Client: Which surface of the target does this minibinder cover?

Consultant: A mostly helical face of a ubiquitin-like protease family profile domain-containing protein from Hyphomicrobiales, where nonpolar side chains lie among charged ones. All structures and binding outcomes here are computed predictions, not assay results.

Client: The target sequence is: MGDKHIHRDYELLAEELRRDRPELAALTQFVDPLIAHYQLRFGAEPDMLRAFQRIVYDPNGNDTADFLFLPVNDAMDPNRLGTHWSLLLLDRHTRGEPIAYHYDSVRGHNHEAAAQLARRLRARLESPSMAQQRNSYDCGVFVVDGTRALVRRLAQGERPAHEPLHLDNLVANRRSLQSRLAHPGLG

The starting binder, 93 residues long, is: GSKLRELFEEAEDAVRRGASASTIRKAIRKLLDYIDDNFDGKALKPFLNYLYDTLDEYGANEENYSIDDYAYFVKFIRKFLRLHLSDSQLSLL

A model of the two together, with the target as the first chain:
């Protein structure tokens, strides 16, 4: 359930960003939750590297992706998915020094999974703050709304390397997500 | 031509024409079986297991899923393979 909604909203967000801020869109990739899980976390290294290259290279064969948004599932087992999704922003604008910023609406829950992904991507892990969910079923909403909040701040010129991009005041809006998925052309 | 492309086209066409859910699932299963038999199944096995389980869930709880769920499912299989397949295999899509 949550992975399908994250996937669909990431497609909407990518299209919105290409339309509204094409320069940032060219530097940014929104990775499908199942690709992040099955290919990047648990794929054999040659397969993972091939998938990663195809994600970060533009059609001209240039590595243009400064920012990747990667949903992280709590499962440590490649044969299944768990019940919790968190968000990892990979900032690789300095290609030799990537930093993974992990945001979790249940603080600490996905730390092991995020650390595993960060190691695979050769990134240092940081854990900025995020508003905490009060129920058991809104983690996917926090992922998509967290992603949208971070994109807005990047579009305004903010950068995680300059100052922490905390999401303490994030308001997760399930109805807004439901509306976007029901009427994709309304934006 | 390519059998993989034919199987994708069969599933996509069944979705596009609004075939029955069981017809669409049959087309998708033929696609998954071909992928399982003809590509590096070990490297793809966790992914294929997820897809087979999802297809079984769609069949067991058919009333909970729509044509859009099937369209997304086929689109995702294609996207995953486009990231996984070797450069020489991409022409099969």
């Amino acid at each position: 359930m949550g992975d399908k909604h994250i996937h669909r909203d990431y497609e909407l967000l990518a299209e919105e960003l290409r339309r509204d801020r094409p320069e940032l869109a060219a530097l940014t990739q929104f990775v499908d939750p199942l690709i992040a899980h099955y290919q990047l976390r648990f794929g054999a290294e040659p397969d993972m590297l091939r998938a990663f290259q195809r994600i970060v290279y533009d059609p001209n064969g240039n590595d243009t992706a400064d920012f990747l948004f990667l949903p992280v599932n709590d499962a440590m087992d490649p044969n299944r998915l768990g019940t919790h999704w968190s968000l990892l922003l990979l900032d690789r604008h300095t290609r030799g020094e990537p930093i993974a910023y992990h945001y979790d609406s249940v603080r600490g829950h996905n730390h092991e999974a995020a650390a595993q992904l960060a190691r695979r991507l050769r990134a240092r892990l940081e854990s900025p703050s995020m508003a905490q969910q009060r129920n058991s079923y809104d983690c996917g909403v926090f992922v998509v709304d967290g992603t949208r909040a971070l994109v807005r701040r990047l579009a305004q010129g903010e950068r995680p390397a300059h100052e922490p991009l905390h999401l303490d005041n994030l308001v997760a809006n399930r109805r807004s997500l439901q509306s976007r998925l029901a009427h994709p052309g309304l934006g | 031509g390519s059998k993989l492309r034919e199987l994708f086209e069969e599933a996509e066409d069944a979705v596009r024409r609004g075939a029955s859910a069981s017809t669409i699932r049959k087309a998708i299963r033929k696609l998954l079986d071909y992928i399982d038999d003809n590509f590096d199944g070990k490297a793809l096995k966790p992914f294929l297991n997820y897809l087979y389980d999802t297809l079984d869930e769609y069949g067991a709880n058919e009333e909970n899923y729509s044509i859009d769920d099937y369209a997304y499912f086929v689109k995702f299989i294609r996207k995953f393979l486009r990231l996984h397949l070797s450069d020489s295999q991409l022409s099969l899509l």

The first round puts alanine in place of the binder's Leu90. What happens?

Consultant: The modelled interface deteriorates sharply. Leu90, in helix 5, rests against the target's Arg54, whereas alanine makes no lasting contact. A methyl group is probably too short to reach the arginine.

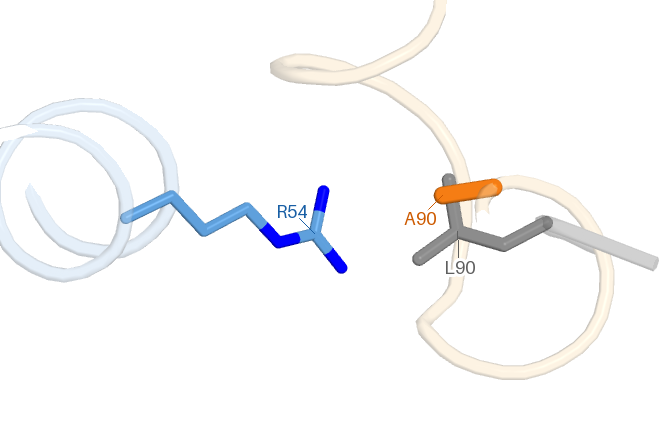
Alanine in place of Leu90 near target Arg54, with the old side chain gray, the new one orange and the target's residues blue. Each close-up shows one of several predicted models, with close polar atoms joined by dashes; the text follows the consensus of the predictions, so the two can differ.

Client: And aspartate in place of Leu85?

Consultant: It scores far below the start. This loop position keeps its backbone hydrogen bond to target Arg54, but the binder's Asp87 and Leu90 both lose hold of that arginine. The leucine may help position helix 5.

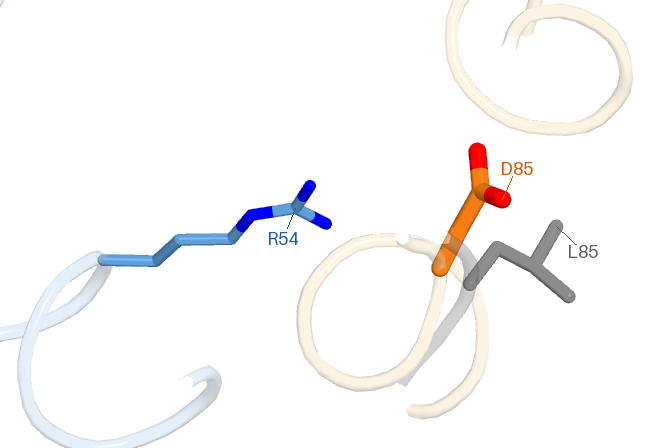
Aspartate in place of Leu85, beside target Arg54.

Client: What about methionine in place of Leu51?

Consultant: That is predicted to improve binding, and it becomes the running best. Neither side chain at this helix 3 position steadily touches the target, and binder Tyr72 loses contact with target Lys4. The contacts don't explain the gain.

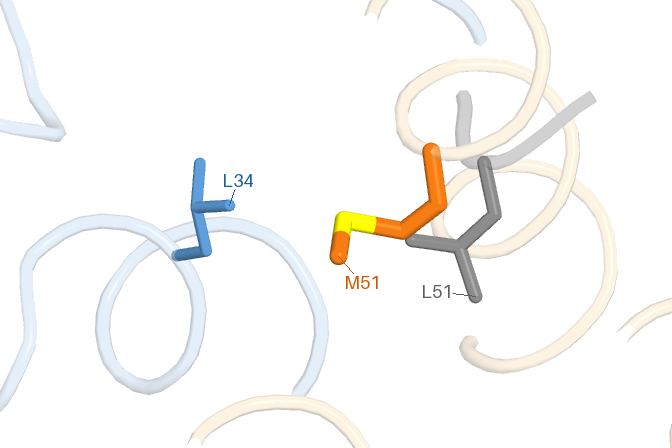
Methionine in place of Leu51, with target Leu34.

Client: With Met51 kept, how does glutamate in place of Leu90 fare?

Consultant: It is less likely to bind, by the model. Glutamate trades the leucine's packing against target Arg54 for a salt bridge. Arginine offers a hydrocarbon stem and a flat face as well as a charge, and covering it seems worth more here than pairing with it.

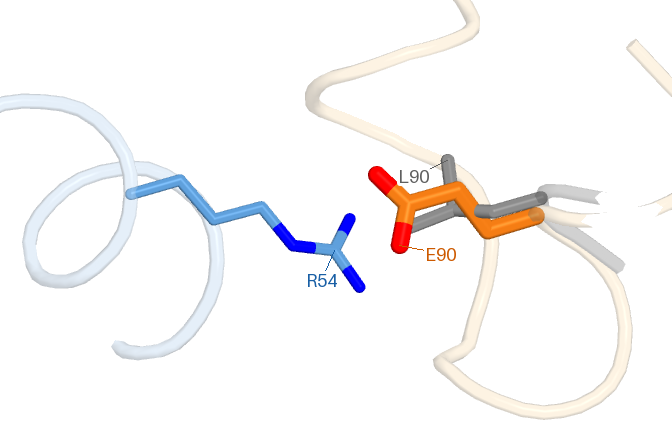
Glutamate in place of Leu90, next to target Arg54.

Client: Next is glycine in place of Tyr72.

Consultant: It scores about level with the running best and isn't kept. The tyrosine, in helix 4, lies against target His7 and Arg8. Glycine gives up both contacts, which suggests they contribute little.

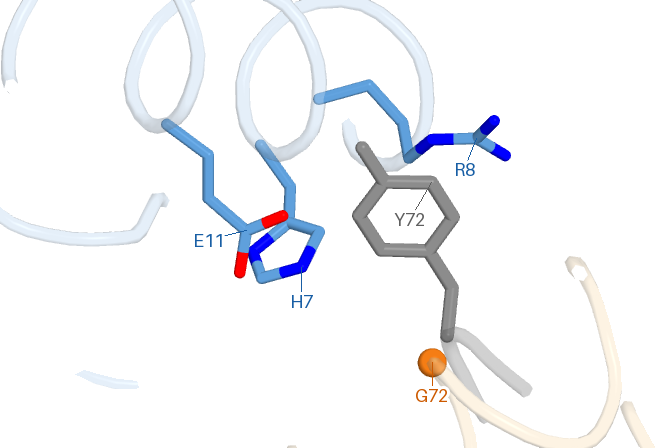
Glycine in place of Tyr72, with target His7, Arg8 and Glu11.

Client: What of valine in place of Phe47, with glutamate in place of Asp68?

Consultant: Predicted binding is essentially unchanged, and neither is retained. In helix 3, the smaller valine still meets target Tyr38, as phenylalanine does. Position 68, in helix 4, has no stable target partner with either acid.

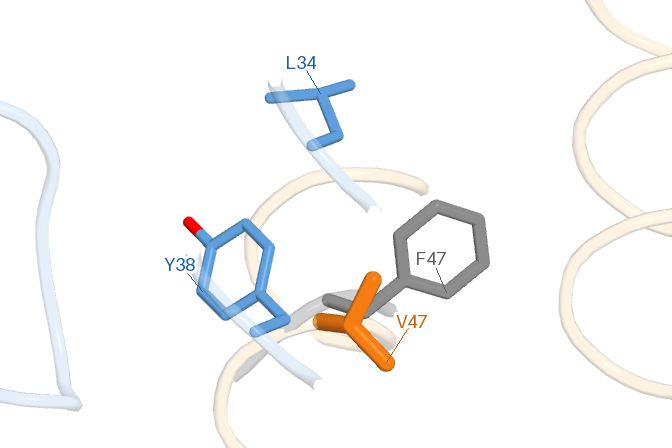
Valine in place of Phe47, near target Leu34 and Tyr38.

Client: And isoleucine in place of Pro46?

Consultant: This mutation is predicted to impair binding. Both residues touch target Tyr38 and Pro78 from helix 3. The binder's Lys42 and Ala43 lose their target contacts, but they also do so in the previous two rounds without harm, so the cause is unclear.

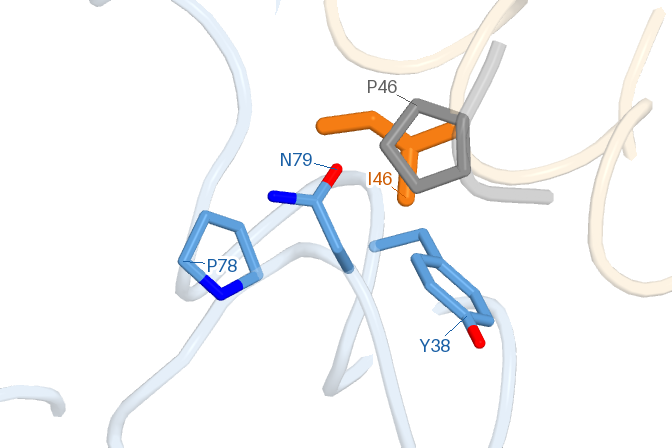
Isoleucine in place of Pro46, with target Tyr38, Pro78 and Asn79.

Client: How about tyrosine in place of His84, plus proline in place of Ser86?

Consultant: The modelled interface improves, and both join the running best. Position 84, in helix 4, keeps its backbone hydrogen bond to target Arg50, and the larger ring adds packing against target Gln39 and Asp47. Loop position 86 only grazes target Arg50 and Arg54, before and after. The added packing or a stiffer loop could be responsible; this round can't separate them.

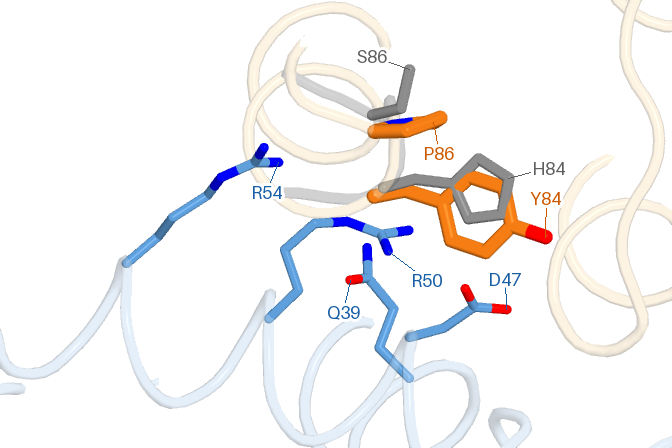
Tyrosine in place of His84 and proline in place of Ser86, with target Gln39, Asp47, Arg50 and Arg54.

Client: Then tyrosine in place of Phe47, with leucine in place of Asp87?

Consultant: The pair scores far below the running best. Tyr47 stays against target Tyr38 and adds a hydrogen bond to its backbone, but binder Pro46 loses its packing. In helix 5, leucine forfeits Asp87's salt bridge and scarcely reaches target Arg54. Either mutation could account for the drop.

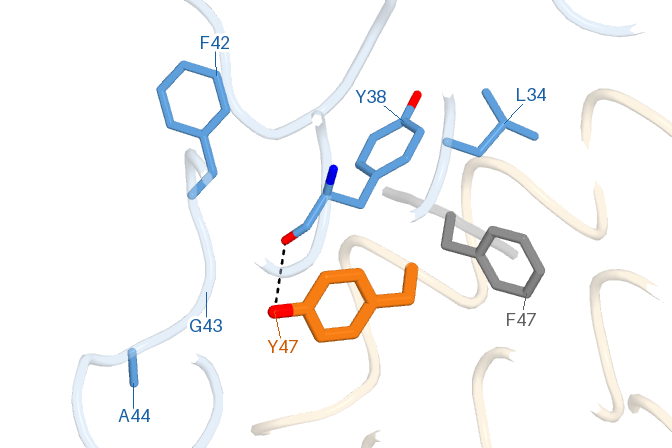
Tyrosine in place of Phe47, among target Leu34, Tyr38 and Phe42.

Client: What does tyrosine in place of Thr54 do?

Consultant: The modelled interface holds about steady, so threonine stays. From helix 3, threonine touches target Lys4, while tyrosine reaches target Met1 and Asp3 and hydrogen bonds to the latter. Binder Tyr50 meanwhile loses its hydrogen bond to that lysine, so gains and losses may cancel.

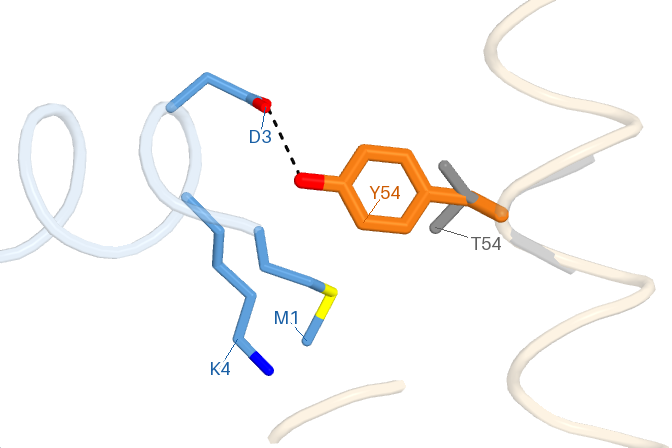
Tyrosine in place of Thr54, with target Met1, Asp3 and Lys4.

Client: And glutamate in place of Leu83?

Consultant: By the model, that design is much less likely to bind. Leu83, in helix 4, nestles against target Ile35, Arg54 and Ile55. Glutamate keeps the backbone hydrogen bond to Arg54 but packs only against Ile35. A charge is probably costly in this largely nonpolar spot, where it must shed water.

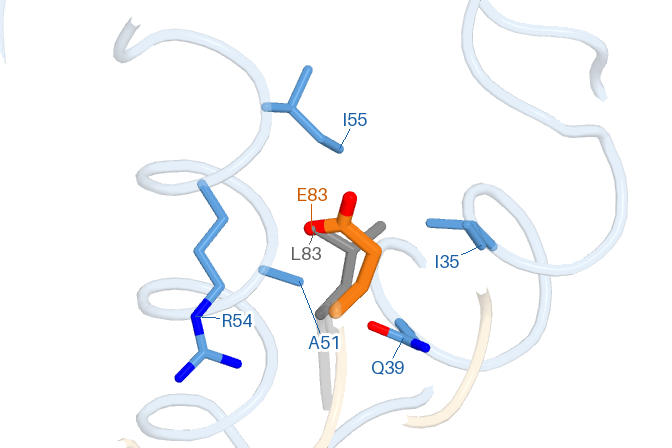
Glutamate in place of Leu83, among target Ile35, Ala51, Arg54 and Ile55.

Client: What about phenylalanine in place of Tyr72, together with lysine in place of Leu83?

Consultant: This scores far below the running best. Beforehand, Tyr72 touches target Arg8 and Leu83 sits against the target's isoleucines; afterward, the binder can't be placed reliably, so its contacts are unknown. Trouble with a charge at 83 would fit the glutamate result, though lysine isn't tested alone.

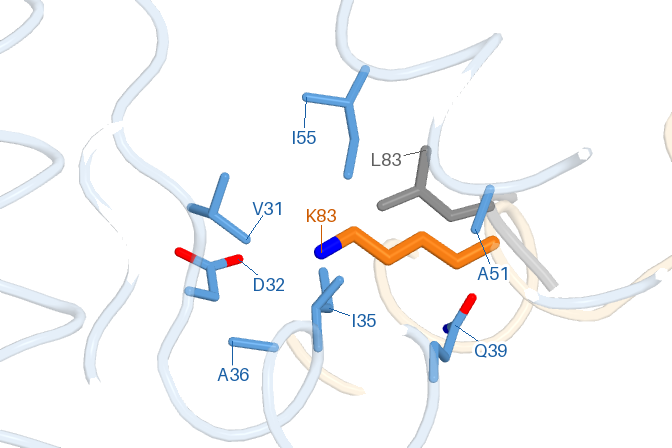
Lysine in place of Leu83, laid onto the earlier design's pose, near target Ile35, Gln39, Ala51 and Ile55.

Client: How does arginine in place of Phe76 fare?

Consultant: It is predicted to improve binding and is carried forward. The phenylalanine, in helix 4, lies against target His7, Asp32, Leu34 and Ile35. Arginine still packs against His7 and Leu34, and forms salt bridges with target Asp3 and Asp32. Its long stem and positive tip appear to suit a spot where nonpolar surface meets acids.

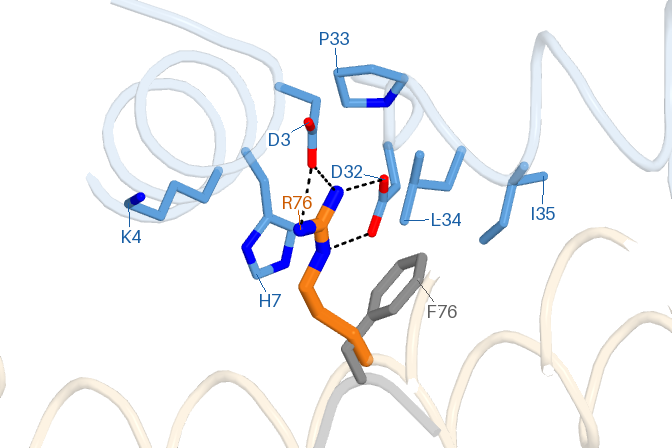
Arginine in place of Phe76, with target Asp3, His7, Asp32 and Leu34.

Client: Next, isoleucine in place of Tyr72 and asparagine in place of Leu83?

Consultant: They score about the same as the running best and aren't adopted. Ile72 keeps target Arg8 but loses His7. Asn83 gives up packing against target Arg54 and Ile55, retains Ile35 and Ala51, and adds hydrogen bonds to Gln39 and the backbone of Ala51. A neutral polar group seems tolerable when it finds partners, at least in this pairing.

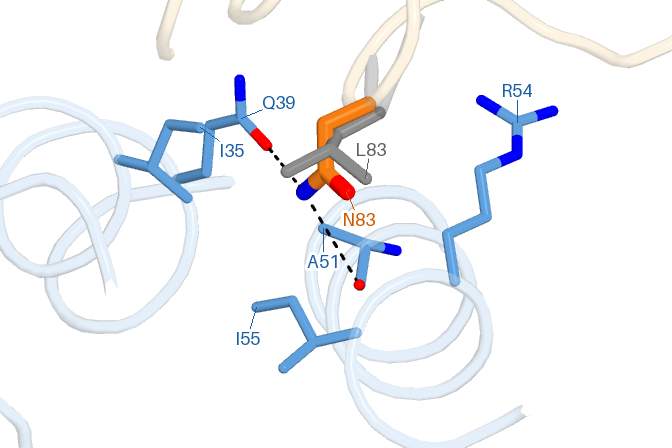
Asparagine in place of Leu83, with target Ile35, Gln39 and Ala51.

Client: And phenylalanine in place of Tyr50, with valine in place of Leu85?

Consultant: Predicted binding hardly shifts, and the running best stands. In helix 3, Phe50 loses the hydrogen bond to target Asp3 but still covers Asp3, Leu34, Tyr38 and Leu81, so the hydroxyl looks dispensable. Valine, nonpolar like leucine, preserves the loop's backbone hydrogen bonds to target Arg50 and Arg54.

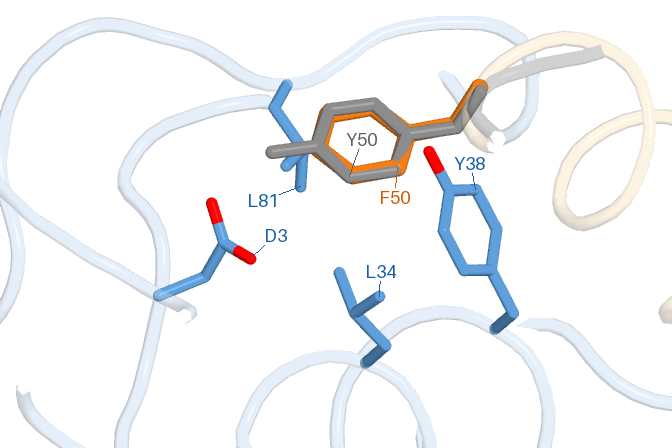
Phenylalanine in place of Tyr50, against target Asp3, Leu34, Tyr38 and Leu81.

Client: What follows from leucine in place of Phe80 and glutamate in place of Leu85?

Consultant: The modelled interface deteriorates greatly. Phe80, in helix 4, sits against target Tyr38 and Gln39, with a backbone hydrogen bond to the latter; leucine meets target Leu34 and Ile35 instead. Glu85 loses the backbone bonds to both target arginines. That recalls the poor result for aspartate at 85, but either mutation may contribute.

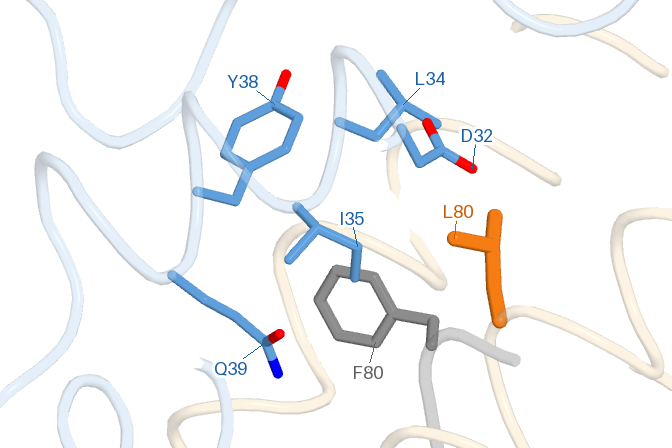
Leucine in place of Phe80, with target Leu34, Ile35, Tyr38 and Gln39.

Client: And phenylalanine in place of Pro46?

Consultant: It is about as likely to bind, by the model, so proline remains. The ring keeps proline's contacts with target Tyr38 and Pro78 and adds Asn79, while binder Ala43 loses target Gln39. Bulk alone therefore seems not to explain isoleucine's poorer showing here.

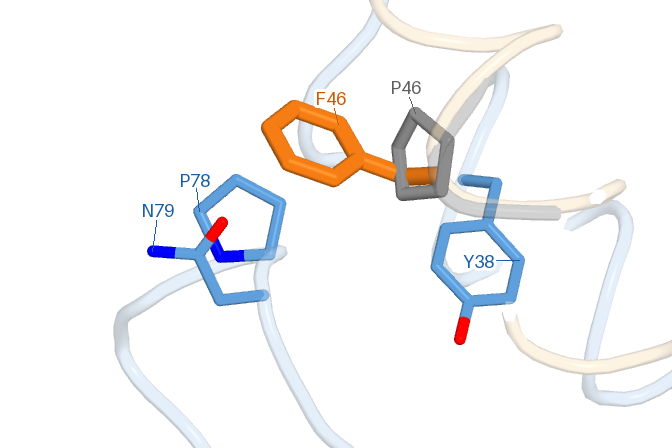
Phenylalanine in place of Pro46, near target Tyr38, Pro78 and Asn79.

Client: Which design comes out best overall?

Consultant: The one carrying Met51, Arg76, Tyr84 and Pro86. It scores far above the start, and its interface is predicted with confidence. Its sequence is: GSKLRELFEEAEDAVRRGASASTIRKAIRKLLDYIDDNFDGKALKPFLNYMYDTLDEYGANEENYSIDDYAYFVKRIRKFLRLYLPDSQLSLL

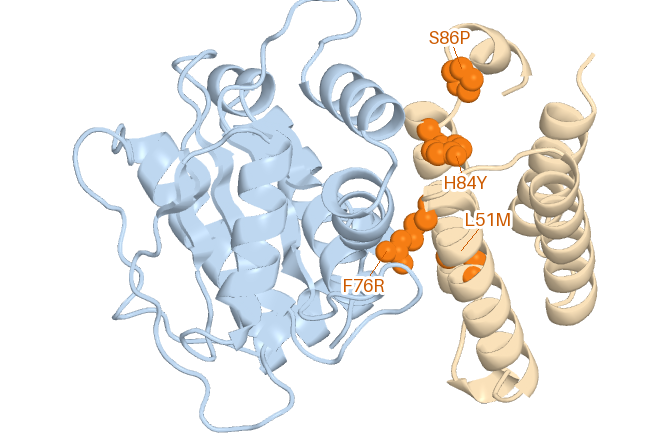
The final complex, with the target pale blue, the binder pale orange and side chains that differ from the start as orange spheres.

Client: So what does this target want from a binder?

Consultant: The predictions favor a nonpolar center, with binder Phe47, Tyr50, Phe80 and Leu83 covering target Leu34, Ile35 and Tyr38. Beside it, they favor arginine at binder position 76, reaching target Asp3 and Asp32. Around target Arg50 and Arg54, they favor backbone hydrogen bonds from binder residues 82 to 85, a nonpolar side chain at 85, leucine at 90 and possibly the Asp87 salt bridge. The binder's Tyr84 and Pro86 are favored as a pair, and Met51 for no evident reason, while position 72 looks permissive.

They disfavor charge at binder position 83, acids at 85, alanine or glutamate at 90, and isoleucine at 46. A nearby target arginine is not reason enough to swap a leucine for an acid: every variant that does so here is predicted to bind less well.